# Tuning a minibinder against a GFA family protein

The starting design is a helical, 75-residue minibinder whose second helix lies across strands and loops of its target, a GFA family protein from Pseudomonadota.

Target: MNANSNSETLNGGCLCGAVRYQLKPPLRPSIACHCGQCRRTSGHYVSATAVSRQNFTLTRSDGLKWYRSSARARRGFCRECGSSLFWSADARDTISIMSGTIDGKTGLRTAAHICVADKGDYYELNPSEPQYDAHEYPPPPDSLPINE

Starting design: GEEEEIEEEVEEEVEEMSEKELREVFIYILFNMDMNSPDFQALVEAAFKSPEAFKRALRRYIIRRRMRRLRRRRQ

The predicted pose of the binder on its target:
């Protein structure tokens, strides 16, 4: 039986160690984003998980720099080594973390590929993983009350 | 009564959802439902198992929400 307190907290950071963080579960499943910004910031596409902001802690921020990537969001990266680390939308109660920056085994599964309409032409996707052309979809009909 | 009508309506509504509609509901859940919620965890786990498991979890979730609204109206 797993020890929940130690096995539940995840640690991660940039390549050089100037940015470090801790995450408390639950984590949203990993989502792969193929949009133009994700392509440019990573050189490919990004895979990101998310936590509620109260469950995210920076343990070292010496290298952390934020880039305002849109009116609504910022991208966190390490200015020393260049690692892309975070995406943070101003109005959301969550922060996204690049899944590959988590130390060791993540336990994450890929739930979806989004912005596939902007995907690079030099690779293929696993067809068993759901694909969506864009990242924003209308809310479901009122007869399907997802939130309340 | 109203409770039985709710269950029958939801069961039919979810059964009739197209693959496209289910995919749209799933991505909406991923971005908008409170991830700390047990409902979020149950829906996402079901989706990883199969489309049919997701439909069953979705039916249960919608029924619970509609029943809660009904009970609040009666208070």

Residues belong to the binder unless labelled as the target's. After helix 2, Met35 nestles among target Arg28, Ala50, Val51 and Thr94. Helix 3 covers target Pro29 and Arg109, while helix 4 follows the target's C-terminal tail. All structures and binding outcomes here are computational estimates, and none has been measured.

## Candidate 1

Here p.Arg23Leu, p.Ile27Val, p.Asn32Ser and p.Arg65Glu are examined. Predicted binding is greatly diminished. Arg23 and Ile27 originally meet target Tyr132, and Arg65 meets target Glu148. Glutamate at 65 might repel that acidic partner, but no reliable pose emerges to check.

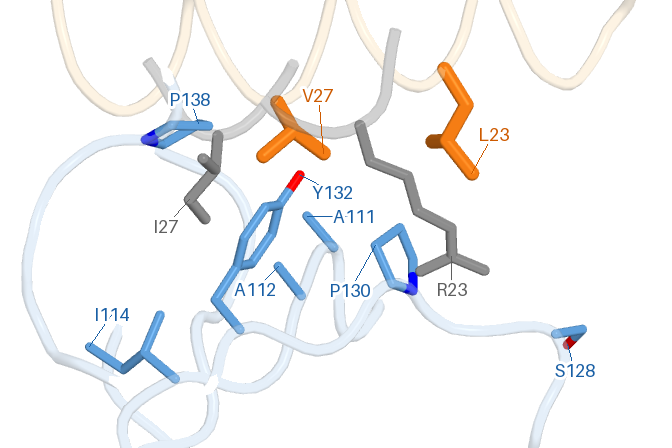
Substitutions p.Ile27Val and p.Arg23Leu near target Pro130 and Tyr132, with old side chains gray, new ones orange and target residues blue. Throughout, dashed lines are the polar contacts of just the one model drawn; the text counts only contacts that most of the models share.

## Candidate 2

Once p.Phe31Leu, p.Val44Leu and p.Glu45Asp are introduced, the design becomes a weaker predicted binder. Leu44 still covers target Pro29, but Leu31 gives up packing against target Ile31 and Ile114. Asp45 loses the salt bridge to target Arg109, plausibly because aspartate is too short.

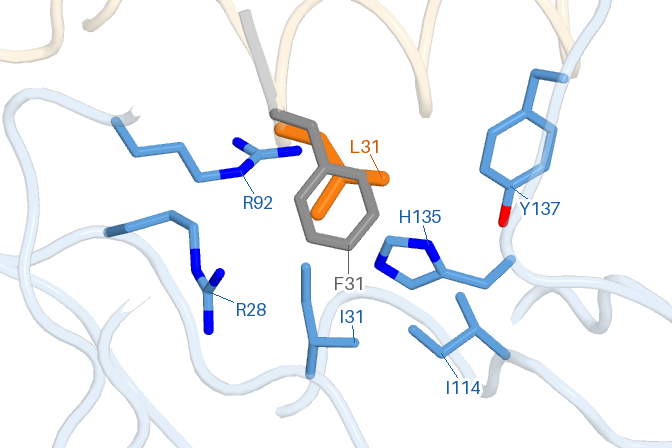
Substitution p.Phe31Leu near target Ile31, Arg92 and Ile114.

## Candidate 3

Judged against the running best, p.Glu13Leu, p.Tyr28Phe and p.Phe31Ala confer much poorer modelled binding. Leu13 gains target Leu144, Phe28 trades target Pro139 for Asn147, and Ala31 leaves target Ile31 and Ile114 for Tyr137. Alanine may fill too little of the space vacated by the ring.

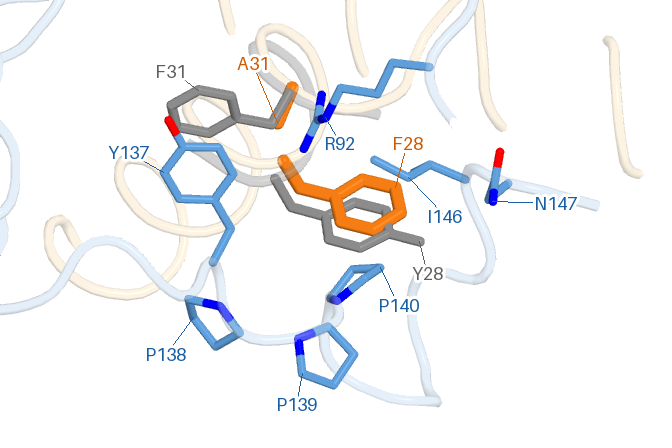
Substitutions p.Tyr28Phe and p.Phe31Ala near target Arg92, Tyr137 and Pro140.

## Candidate 4

Here p.Ile27Met, p.Tyr28Val and p.Ile29Leu are tested. Computed binding falls sharply. Met27 exchanges target Tyr137 for Ala112, Val28 loses target Pro139, and Leu29 reaches target Leu144. Leu30 also leaves target Ile31 and Ala111, suggesting that helix 2 sits differently.

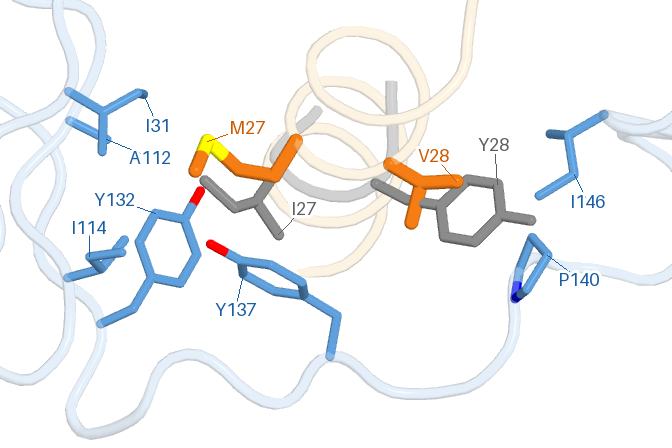
Substitutions p.Ile27Met and p.Tyr28Val near target Tyr132, Pro140 and Ile146.

## Candidate 5

Once p.Ile27Val, p.Met35Arg, p.Phe48Leu and p.Arg69Gln go in, expected binding becomes far weaker. The complex cannot be modelled reliably. Arginine would bring charge into Met35's niche beside target Arg28, and leucine would remove the ring covering target Pro29 and Ala111.

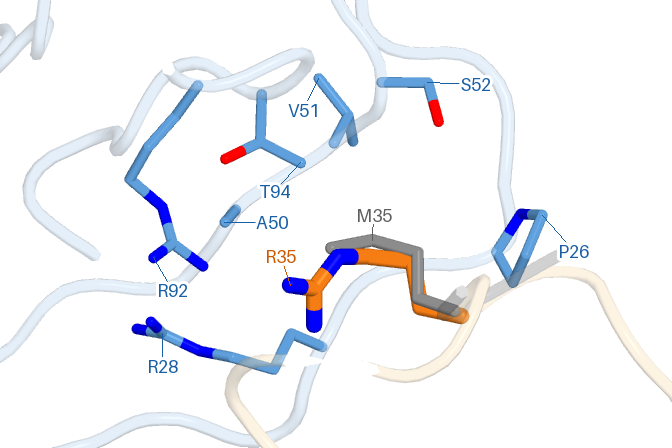
Substitution p.Met35Arg, overlaid on the earlier pose, near target Arg28, Ala50 and Val51.

## Candidate 6

Against the running best, p.Ile27Thr, p.Ile62Thr, p.Arg65Gln and p.Arg68Gln confer greatly diminished predicted binding. The new placement is uncertain. Threonine may be too small and polar to replace the isoleucines, which lie against target Tyr132 and Tyr137 (Ile27) and target Leu144 (Ile62).

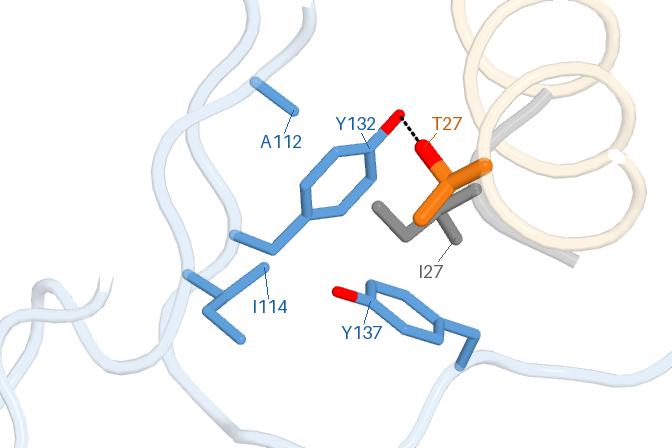
Substitution p.Ile27Thr near target Tyr132 and Tyr137.

## Candidate 7

Here the substitutions are p.Phe31Ser, p.Glu45Ser, p.Phe48Trp and p.Arg65Gln. Modelled binding drops steeply, leaving no trustworthy pose. The serines remove the ring against target Ile114 and the charge paired with target Arg109, and either could contribute.

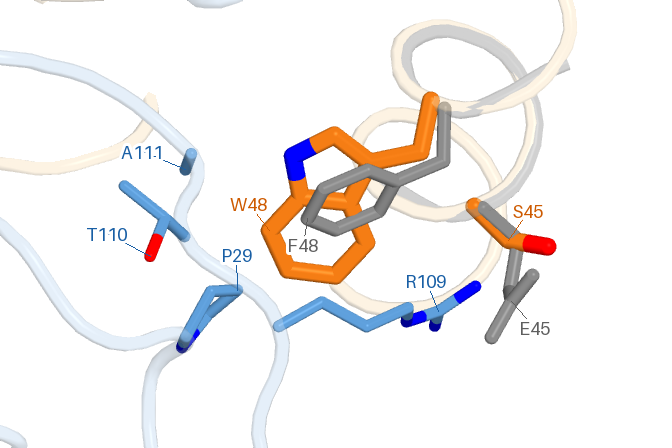
Substitutions p.Phe48Trp and p.Glu45Ser, overlaid on the earlier pose, near target Pro29 and Arg109.

## Candidate 8

With p.Val44Pro, p.Phe48Met, p.Arg68Ile and p.Arg69Ile, the design becomes a far weaker predicted binder. Val44 and Phe48 normally share target Pro29. Proline lacks a backbone amide hydrogen and may distort helix 3 there, though the variant's geometry is unresolved.

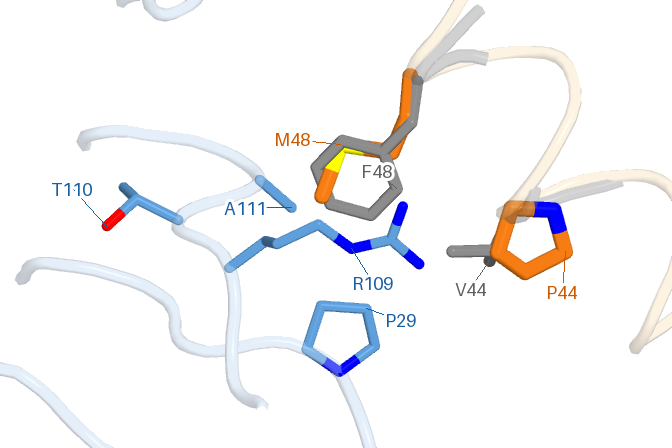
Substitutions p.Phe48Met and p.Val44Pro, overlaid on the earlier pose, near target Pro29 and Ala111.

## Candidate 9

Relative to the running best, p.Ile27Leu, p.Tyr28Val, p.Met35Asp and p.Phe48Trp confer much weaker computed binding. No dependable arrangement appears. Burying aspartate beside target Ala50 and Val51 could be costly, and tryptophan might crowd the site Phe48 occupies.

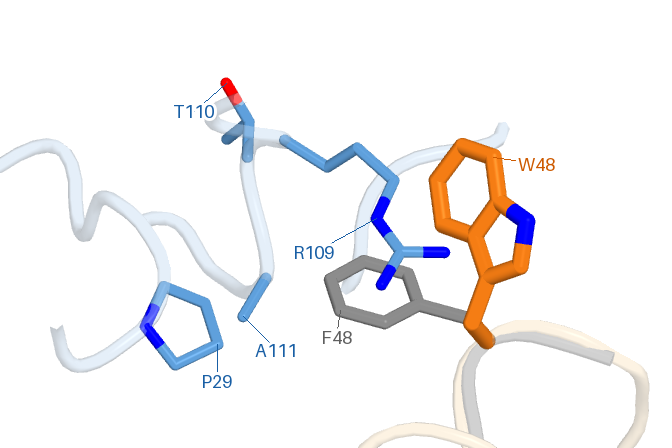
Substitution p.Phe48Trp, overlaid on the earlier pose, near target Pro29, Thr110 and Ala111.

## Candidate 10

Here p.Phe26Val, p.Glu45Gln and p.Arg69Lys are examined. Predicted binding is severely reduced. The positions lose target Ala111, Arg109 and Pro145 respectively, keeping only glancing contacts elsewhere. Glutamine has glutamate's reach without its charge, so it cannot preserve the salt bridge.

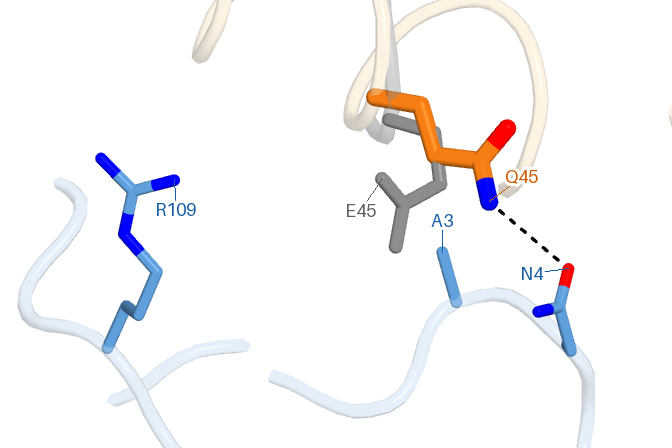
Substitution p.Glu45Gln near target Ala3 and Arg109.

## Candidate 11

Once p.Phe26Tyr, p.Ile27Leu and p.Met35Leu are introduced, the design becomes a tighter predicted binder. It replaces the starting design as the running best, and all three carry forward. Tyr26 and Leu35 keep their predecessors' partners, while Leu27 adds target Ile114 to target Tyr132 and Tyr137. Fuller hydrophobic packing may help, as may a new salt bridge from Arg65 to target Glu148, but no substitution is isolated.

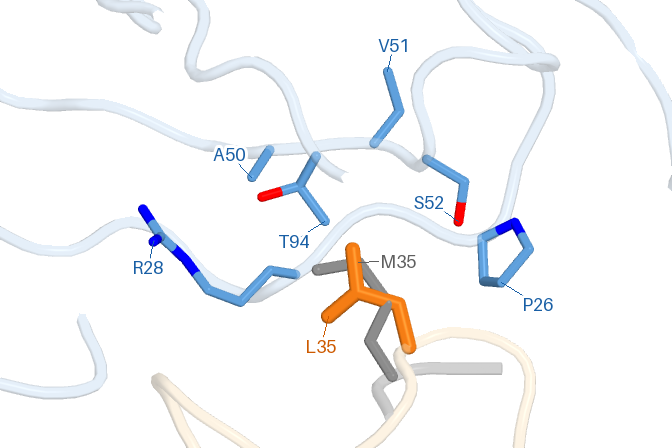
Substitution p.Met35Leu near target Arg28, Ala50, Val51 and Thr94.

## Candidate 12

Judged against the running best, p.Tyr26Arg, p.Leu35Val, p.Phe40Trp and p.Phe48His confer far poorer expected binding. The binder finds no convincing position. Tyr26 and Phe48 both cover target Ala111, a nonpolar spot that probably suits arginine and histidine less well.

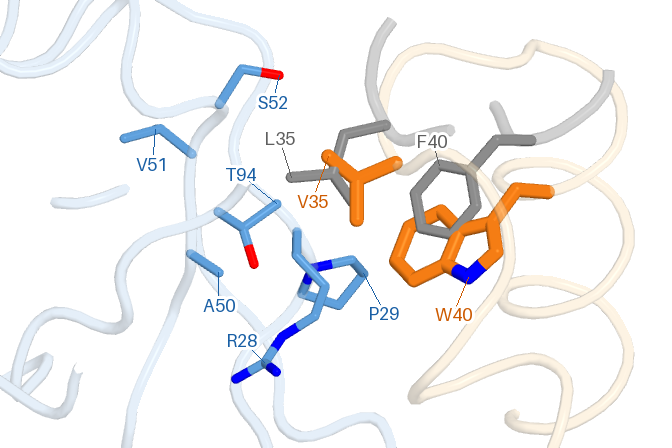
Substitutions p.Leu35Val and p.Phe40Trp near target Pro29, Ala50 and Val51.

## Candidate 13

Here p.Leu30Glu, p.Leu35Ile and p.Asn36Gln are tried. Computed binding is greatly diminished, and the new contacts cannot be assigned. Glutamate would place charge where Leu30 meets target Ile31 and Ala111, while isoleucine's branch near the backbone may fit poorly at 35.

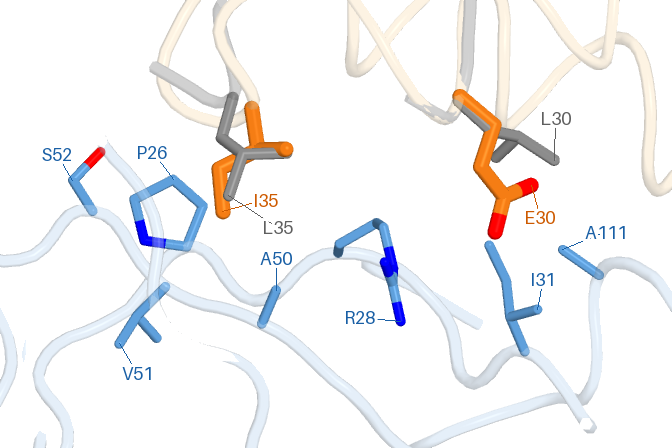
Substitutions p.Leu35Ile and p.Leu30Glu, overlaid on the earlier pose, near target Ile31, Val51 and Ala111.

## Candidate 14

After p.Val44Leu, p.Ile62Met and p.Arg69Lys, modelled binding becomes far weaker. Leu44 keeps target Pro29 and Met62 gains target Pro145. However, salt bridges vanish between positions 65 and 69 and target Glu148, and between Glu45 and target Arg109, which may outweigh the added packing.

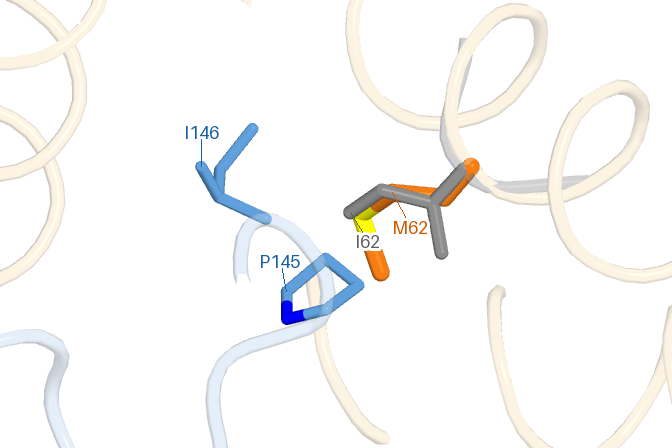
Substitution p.Ile62Met near target Pro145 and Ile146.

## Candidate 15

Compared with the running best, p.Arg23Gln, p.Glu45Asp and p.Ile62Leu confer diminished predicted binding. Gln23 preserves the packing and backbone hydrogen bond with target Tyr132, and Leu62 only grazes the target's tail. Asp45 again misses target Arg109, the likeliest cost.

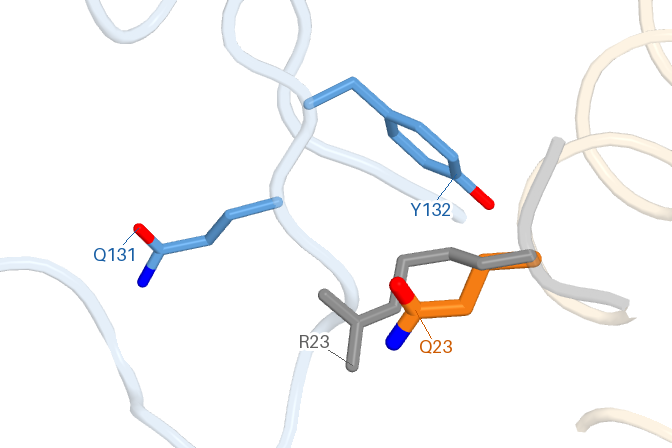
Substitution p.Arg23Gln near target Gln131 and Tyr132.

## Candidate 16

Here p.Met17Tyr, p.Tyr28Trp and p.Ile62Leu are examined. Predicted binding is essentially unaffected, and the running best stays. Tyr17 remains peripheral, Trp28 keeps target Pro140 while exchanging target Pro139 for Ile146, and Leu62 gains target Leu144. These nonpolar contacts appear to be a roughly even trade.

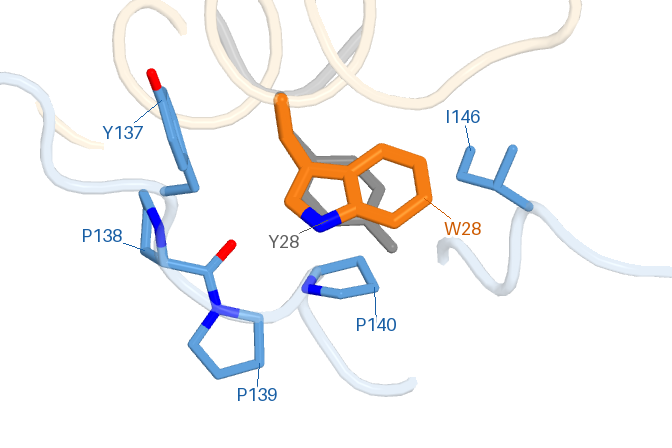
Substitution p.Tyr28Trp near target Pro139, Pro140 and Ile146.

## Candidate 17

Once p.Glu24Val, p.Ile29Val, p.Leu35Gln and p.Ile62Met are introduced, computed binding is neither clearly tighter nor weaker, so none is kept. The valines retain the old contacts, and Met62 reaches target Leu144. Gln35 hydrogen-bonds to the backbone of target Pro26 and Ala50, perhaps compensating for lost leucine packing.

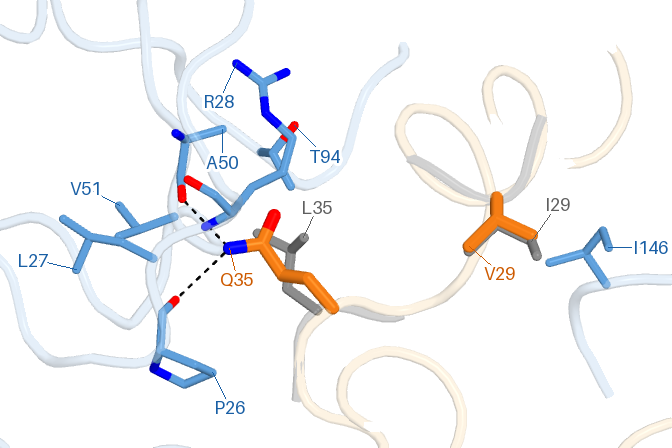
Substitutions p.Leu35Gln and p.Ile29Val near target Pro26, Ala50 and Ile146.

## Candidate 18

Against the running best, p.Met17Leu, p.Leu30Val and p.Ile62Met confer much weaker modelled binding. Leu17 and Met62 both engage target Leu144, but Val30 moves from target Ile31 and Ala111 to target Arg28 and Pro29. Phe31's hydrogen bond to target Arg92 and Glu45's salt bridge also disappear, suggesting a wider shift in seating.

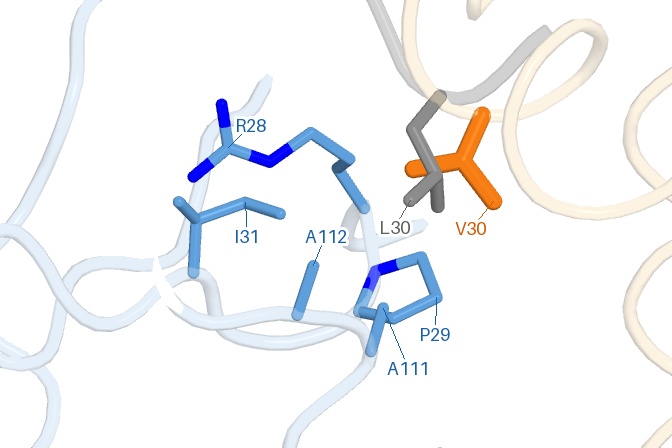
Substitution p.Leu30Val near target Arg28, Pro29, Ile31 and Ala111.

## Candidate 19

Here p.Glu24Asn, p.Tyr28Trp, p.Phe31Met and p.Asn36Glu are examined. Predicted binding is enhanced, and all four are kept. Asn24 moves from target Tyr137 to Pro138, and Trp28 again trades target Pro139 for Ile146. The longer Glu36 keeps the hydrogen bond to target Ser52, adds one to target Asn55 and rests against target Pro26, a plausible source of the gain. Met31 retains the backbone hydrogen bond to target Arg92 but loses target Ile31 and Ile114, so that packing is dispensable in this combination.

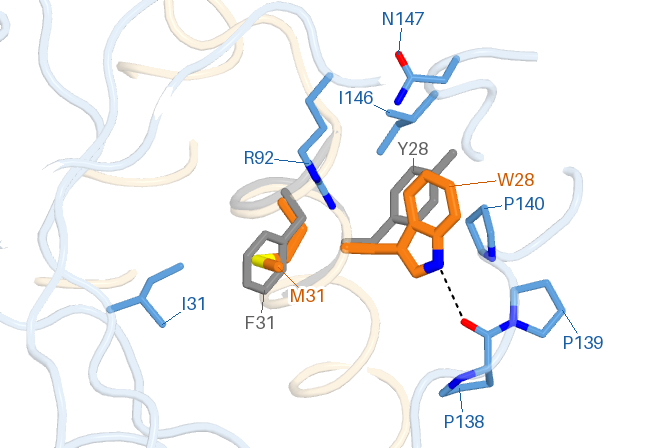
Substitutions p.Tyr28Trp and p.Phe31Met near target Arg92, Pro140 and Ile146.

## What this target wants

Candidate 19, which includes candidate 11's substitutions, is the best predicted binder overall and has a confidently modelled interface.

Final design: GEEEEIEEEVEEEVEEMSEKELRNVYLWILMNMDLESPDFQALVEAAFKSPEAFKRALRRYIIRRRMRRLRRRRQ

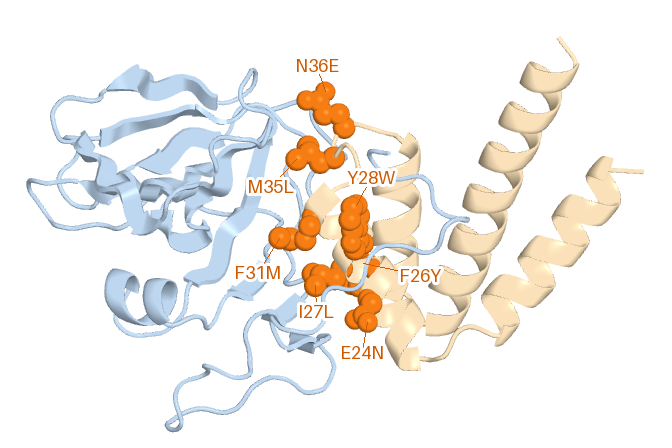
The final complex, with the target pale blue, the binder pale orange and side chains that differ from the start as orange spheres.

Because substitutions always come in groups, preferences at single positions are inferences. On helix 2, the predictions favor an aromatic at 26 and leucine at 30 over target Ala111, leucine at 27 against target Ile114, Tyr132 and Tyr137, and tyrosine or tryptophan at 28 on target Pro140. Positions 23 and 31 supply backbone hydrogen bonds, with phenylalanine or methionine suiting 31.

In the following loop, they favor leucine at 35, tolerate glutamine there, and support glutamate at 36 reaching target Ser52 and Asn55. On helix 3, they favor keeping Phe40, Val44 and Phe48 around target Pro29, with Glu45 providing both length and charge for target Arg109. Extra helix 4 packing on the target's tail brings no evident gain.

The predictions discourage combinations that shrink the helix 2 hydrophobics, put charge at 26, 30 or 35, place valine or isoleucine at 35, shorten or neutralize Glu45, or replace Phe48.